The target is kinase-associated lipoprotein B from Mammaliicoccus.

Target sequence: MLYQFPHKTGQYVVEIIDEKGEEKLIQVLAVLKHPRQGDIHNPNEVENVFFHERKALSKYEKRYTSPQFLKEYTLELPDYISSLKSALNELEDKMSKRDNAYSKEALKCIQQLKLDYERQYKTNF

Starting binder sequence: QRRREEFLREIEQEARAGNSERLRALYKELKEDFDEDELDQYIVIAMELAQEEGDAKLFDALSEIWREQ

Structure prediction before any mutation:
Amino acid sequence: MLYQFPHKTGQYVVEIIDEKGEEKLIQVLAVLKHPRQGDIHNPNEVENVFFHERKALSKYEKRYTSPQFLKEYTLELPDYISSLKSALNELEDKMSKRDNAYSKEALKCIQQLKLDYERQYKTNF
Amino acid sequence: QRRREEFLREIEQEARAGNSERLRALYKELKEDFDEDELDQYIVIAMELAQEEGDAKLFDALSEIWREQ
């Protein structure tokens, strides 16, 4: 069974691989929404916070979570790298349609992320 | 102007009261007026904060909205 799992503004396809008490051990299989750049508690703000890159969770990265965060996912499982490219492009498109200080800083982070992912995965982003 | 903060406070109020049908109606209404991704992000952040603060009633109510969408 696959699930949609939110983590720090990102959304992922995961599977449960173990249990510990009331928590589930999940592992990441694909990216549905790329994390937003900057501070997740004050989205769309650049003042009074560190504005820095935020990478998506890696394939097979494992986390414990409460099952309340797990929503059944009934669609096909995409390839991880393909899903990462698509999710990042969607975030970039969304930021490109806005004309404010936050979106400009987010786009700079997204361009750097493309370079980082290209080095990590040895493919173009 | 949109009154995003008023709507989100109403969601929190109905969640603490346990009115799940009212919560679903409010969430659906907010999705029509606001960016869906931003609203989903806010609900999930609220869940994380409620969990960290030990507010189990709010956490469970918000998770019903999240999981049933």

All structures and binding outcomes described here are computed, not measured.

The first mutant, p.Met47Leu/p.Phe59His, alters binder residues in helices 3 and 4 that both rest against target Gln68 and Phe69. Predicted affinity falls. The binder docks differently, with His59 against target Pro6 and Phe69 and Leu47 lacking a stable partner. Poorer nonpolar cover of Phe69 may be responsible, and the starting sequence remains the working design.

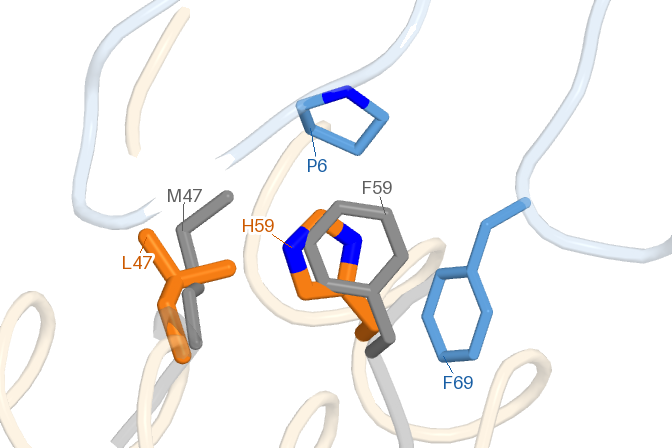
Changes p.Met47Leu/p.Phe59His near target Pro6 and Phe69, with the old binder overlaid on the new pose (old side chains gray, new orange, target blue). Here and below, any dashes link polar atoms that lie close in one sampled model; only those that persist from model to model count as bonds in the text.

In p.Glu38Trp/p.Gln69Met, helix 3 residue Glu38 starts out salt-bridged to target Arg98, while terminal Gln69 grazes target Lys71. The result is a predicted loss. Trp38 lies on target Pro43, Met69 stays peripheral, and binder Arg67 loses its hydrogen bond to target Leu70. A new bridge from binder Asp40 to target Lys33 apparently cannot compensate.

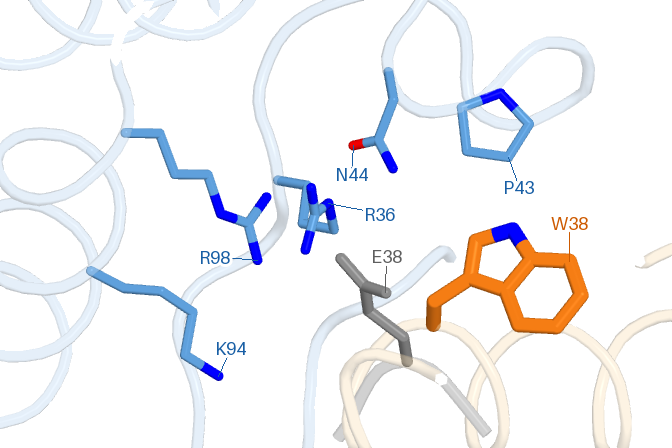
Change p.Glu38Trp with target Arg36, Pro43, Asn44, Lys94 and Arg98.

Mutant p.Gln41Asp/p.Phe59Leu replaces a helix 3 glutamine touching target Thr9 and the ring against target Gln68 and Phe69. Predicted affinity rises, and both changes enter the working design. Asp41 keeps the Thr9 contact and forms salt bridges with target Lys33 and Arg36, Leu59 retains the ring's partners, and binder Ile45 now meets target Thr9 and Ile40. Placing an acid between basic residues probably helps, although neither change is tested alone.

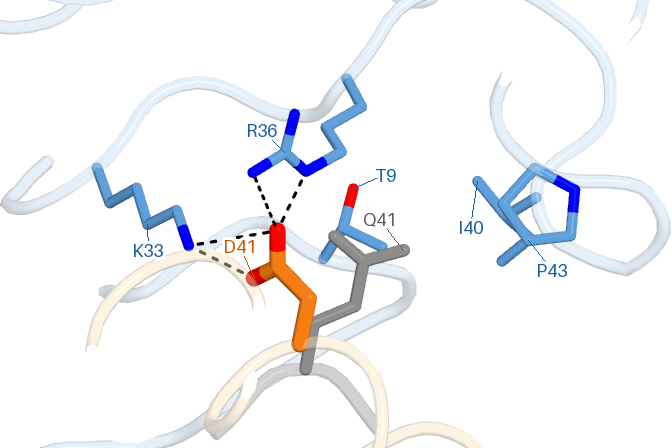
Change p.Gln41Asp with target Thr9, Lys33, Arg36 and Ile40.

Mutant p.Phe7Arg/p.Ile65Leu alters positions in helices 1 and 4 that have no consistent target partner. A predicted gain follows, and both changes are kept. Neither new residue engages the target. Binder Leu49 reaches target His41, while the bridge from binder Glu38 to target Arg98 disappears. These contacts do not explain the gain.

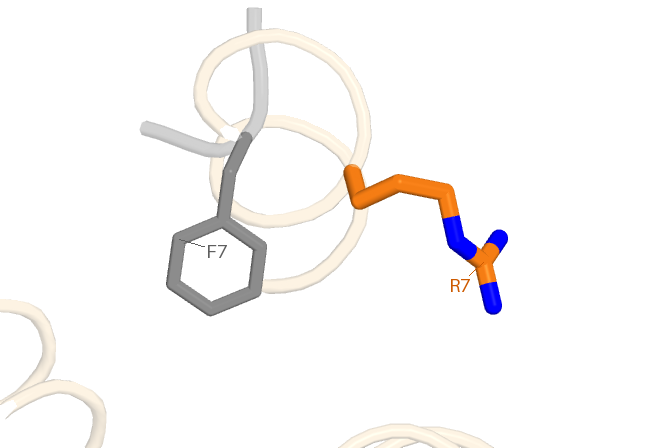
Change p.Phe7Arg, with no target residue near enough to show.

In p.Met47Val/p.Leu59Asp, both original residues contact target Phe69, and Leu59 also meets target Gln68. Predicted affinity falls sharply. Val47 still reaches Phe69, but Asp59 disengages and binder Ser63 loses its hydrogen bond to the Gln68 backbone. A carboxylate is probably a poor replacement for hydrocarbon beside the aromatic ring.

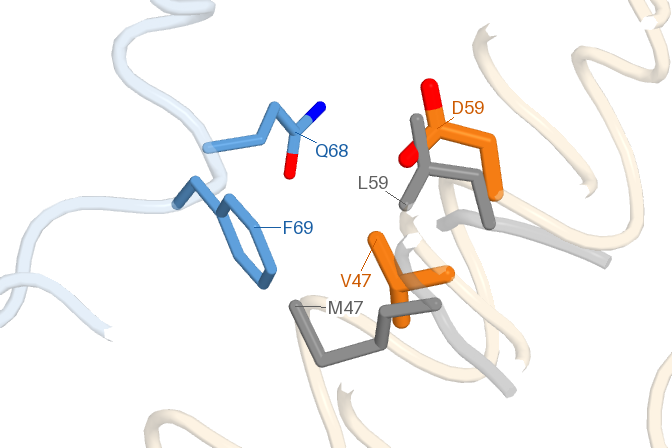
Changes p.Met47Val/p.Leu59Asp with target Gln68 and Phe69.

Mutant p.Glu29Arg/p.Gln51His changes a helix 2 residue outside the interface and a helix 3 residue lying against target Phe69. Predicted affinity rises, making this the working design. His51 keeps that contact and hydrogen-bonds to target Ser66, whereas Arg29 finds no partner. A ring that can both pack and hydrogen-bond plausibly suits this spot, though an indirect contribution from Arg29 is possible.

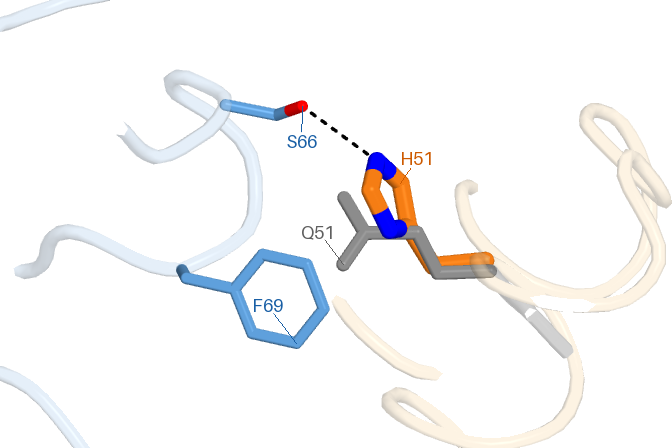
Change p.Gln51His with target Ser66 and Phe69.

In p.Asp37Phe/p.Trp66Phe, the helix 3 aspartate originally touches target Lys33 and pairs with Lys94. The helix 4 tryptophan spans target Gln4, Pro6, Phe69, Leu70 and Lys71. The mutant shows a predicted loss. Phe37 makes no lasting contact, and Phe66 reaches only Pro6 and Lys71. Both the missing salt bridge and the smaller ring may contribute.

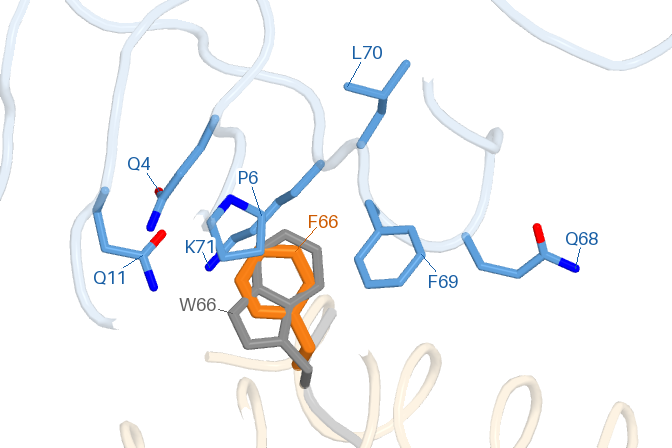
Change p.Trp66Phe with target Gln4, Pro6, Phe69, Leu70 and Lys71.

Mutant p.Glu38Asp/p.Leu39Ile changes helix 3 neighbors that lack stable target contacts in the working design. Predicted affinity falls. Asp38 nevertheless forms salt bridges with target Arg36, Lys94 and Arg98, and Ile39 stays off the interface. The contacts leave this loss unexplained.

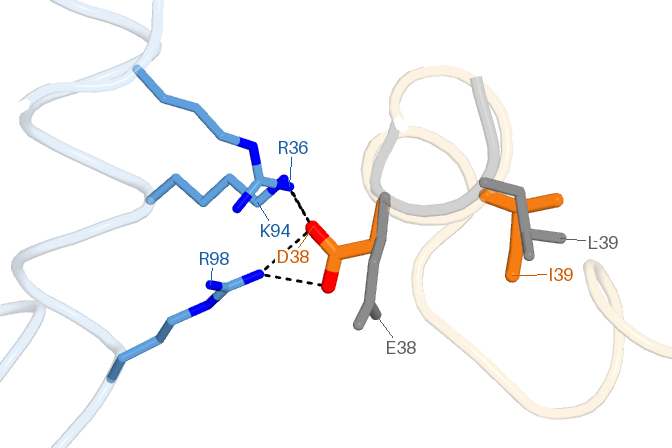
Changes p.Glu38Asp/p.Leu39Ile with target Arg36, Lys94 and Arg98.

Mutant p.Leu59Glu/p.Arg67Gln replaces the leucine on target Gln68 and Phe69, along with a helix 4 arginine that hydrogen-bonds to the target backbone at Pro67 and Leu70 and leans on Lys71. The predicted loss is large. Glu59 only skims the surface, and Gln67 bonds to the Gln68 and Leu70 backbones. Binder Ser63 loses its hydrogen bond, and binder Trp66 leaves Leu70. As with aspartate, charge at position 59 seems unsuitable, but removing the arginine may also matter.

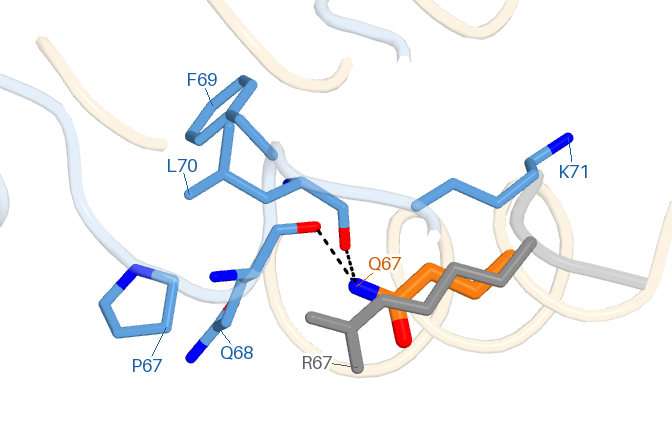
Change p.Arg67Gln with target Pro67 through Lys71.

In p.Ile45Leu/p.Arg67Tyr, the same arginine changes together with the helix 3 isoleucine on target Thr9 and Ile40. Predicted affinity falls steeply. Leu45 and Tyr67 preserve the old partners, and the tyrosine adds packing against target Gln68 and Leu70. However, binder Ser63 and Trp66 suffer the same losses as in the preceding mutant, suggesting that the ring may unsettle its helix 4 neighbors.

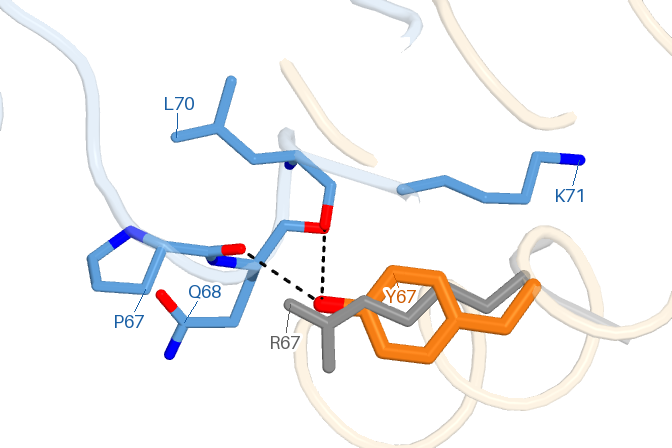
Change p.Arg67Tyr with target Pro67, Gln68, Leu70 and Lys71.

Mutant p.Asp41Glu/p.Gln69Ala lengthens the acid bridging target Lys33 and Arg36 and shortens the terminal residue near target Lys71. This brings a predicted loss. Glu41 keeps Arg36 but gives up Lys33, while Ala69 remains marginal. Binder Ile45 leaves target Thr9, and binder Glu48 loses its hydrogen bond to target Lys8. The extra methylene probably spoils the fit despite the conserved charge.

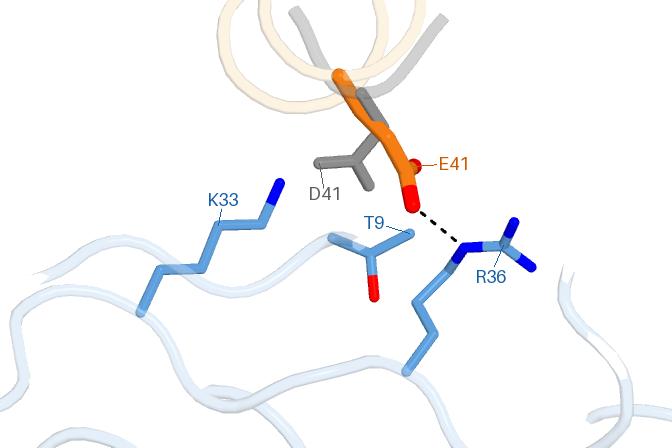
Change p.Asp41Glu with target Thr9, Lys33 and Arg36.

Mutant p.Glu48Asp/p.Gln69Trp alters that terminal residue and a helix 3 glutamate, which hydrogen-bonds to the target Lys8 backbone and lies against Lys8 and Phe69. Predicted affinity falls markedly. Asp48 merely brushes Phe69, and Trp69 hardly engages target Lys71. The shorter acid likely cannot reach the backbone.

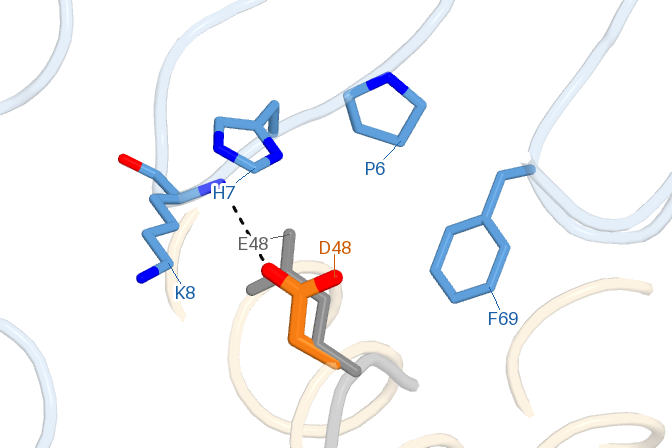
Change p.Glu48Asp with target Pro6, His7, Lys8 and Phe69.

In p.Asp35Asn/p.Asp41Gly, the original residues are a loop aspartate grazing target Lys94 and the aspartate engaging target Thr9, Lys33 and Arg36. A large predicted loss results. Neither replacement holds a contact, the binder shifts, and its Ile45 leaves Thr9. The salt bridges at position 41 may help hold helix 3 in place.

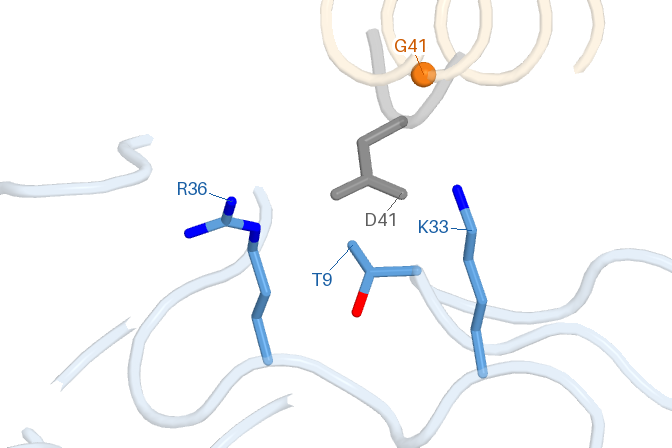
Change p.Asp41Gly with target Thr9, Lys33 and Arg36.

Mutant p.Leu49Ile/p.Arg67His changes a helix 3 leucine in faint contact with target His41 and the arginine bonded to target Pro67 and Leu70. Predicted affinity falls. Ile49 remains peripheral, while His67 rests on target Gln68, Leu70 and Lys71 but bonds only to Leu70. Binder Trp66 again loses Leu70, as in every mutant replacing Arg67, so the arginine may help seat the tryptophan.

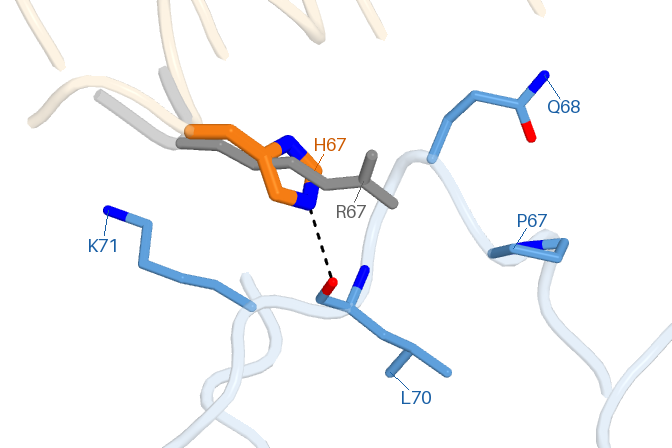
Change p.Arg67His with target Pro67, Gln68, Leu70 and Lys71.

Mutant p.Ser63Gln/p.Trp66Val enlarges the helix 4 serine bonded to the target Gln68 backbone and shrinks the tryptophan covering target Pro6, Phe69 and their neighbors. The predicted loss is severe. The binder cannot be placed reliably, so no new contacts can be assigned. Lost aromatic surface and crowding at position 63 are both possible causes.

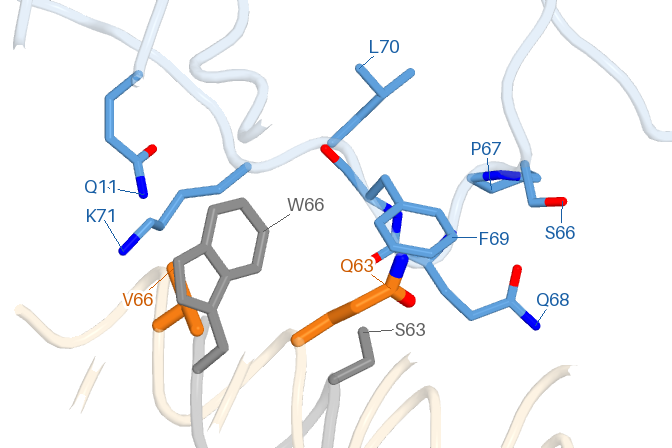
Changes p.Ser63Gln/p.Trp66Val overlaid on the earlier design's pose, with target Gln11 and Ser66 through Lys71.

Mutant p.Glu48Gln/p.Trp66Asp replaces the same tryptophan and the glutamate bonded to target Lys8. Predicted affinity falls far below that of the working design. Gln48 keeps only target Phe69. Asp66 retains a backbone hydrogen bond and gains a salt bridge with target Lys71, but the tryptophan's packing is gone, and binder Ser63 leaves target Gln68. An ion pair and scattered new contacts elsewhere apparently cannot replace these interactions.

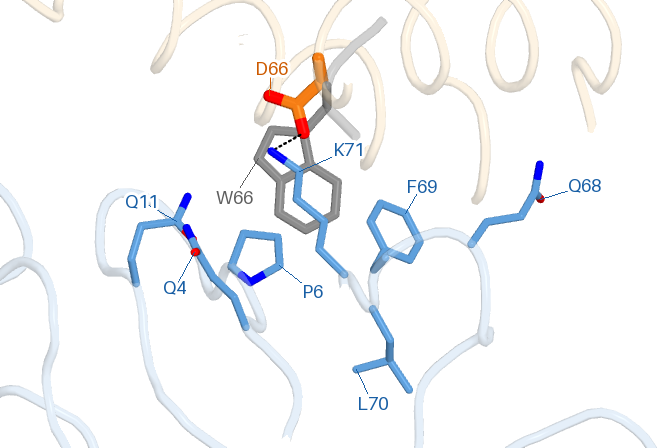
Change p.Trp66Asp with target Gln4, Pro6 and Gln68 through Lys71.

The best design overall is p.Phe7Arg/p.Glu29Arg/p.Gln41Asp/p.Gln51His/p.Phe59Leu/p.Ile65Leu, with a large predicted gain over the start and a confidently modelled interface.

Final binder sequence: QRRREERLREIEQEARAGNSERLRALYKRLKEDFDEDELDDYIVIAMELAHEEGDAKLLDALSELWREQ

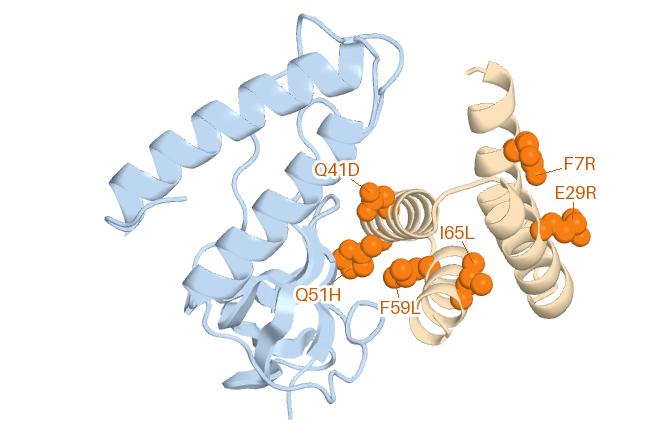
The final complex, with the target pale blue, the binder pale orange and side chains that differ from the start as orange spheres.

The predictions favor an interface carried by binder helices 3 and 4, although the paired changes leave each residue's role an inference. On helix 3, they favor aspartates at 37 and 41 facing target Lys33, Arg36 and Lys94, and a glutamate at 48 long enough to reach the target Lys8 backbone. Nonpolar side chains at 44, 45 and 47 cover target Pro6, Ile40 and Phe69, and histidine at 51 bonds to target Ser66. On helix 4, they favor leucine at 59 against target Phe69, a broad tryptophan ring at 66, and serine at 63 and arginine at 67 to bond with the backbone of the target's Pro67 to Leu70 loop.

The predictions disfavor acids or histidine at binder position 59, smaller residues at 66, replacement of Arg67, and altered acid length or charge at 41 and 48. Extra salt bridges or added packing alone do not ensure a predicted gain.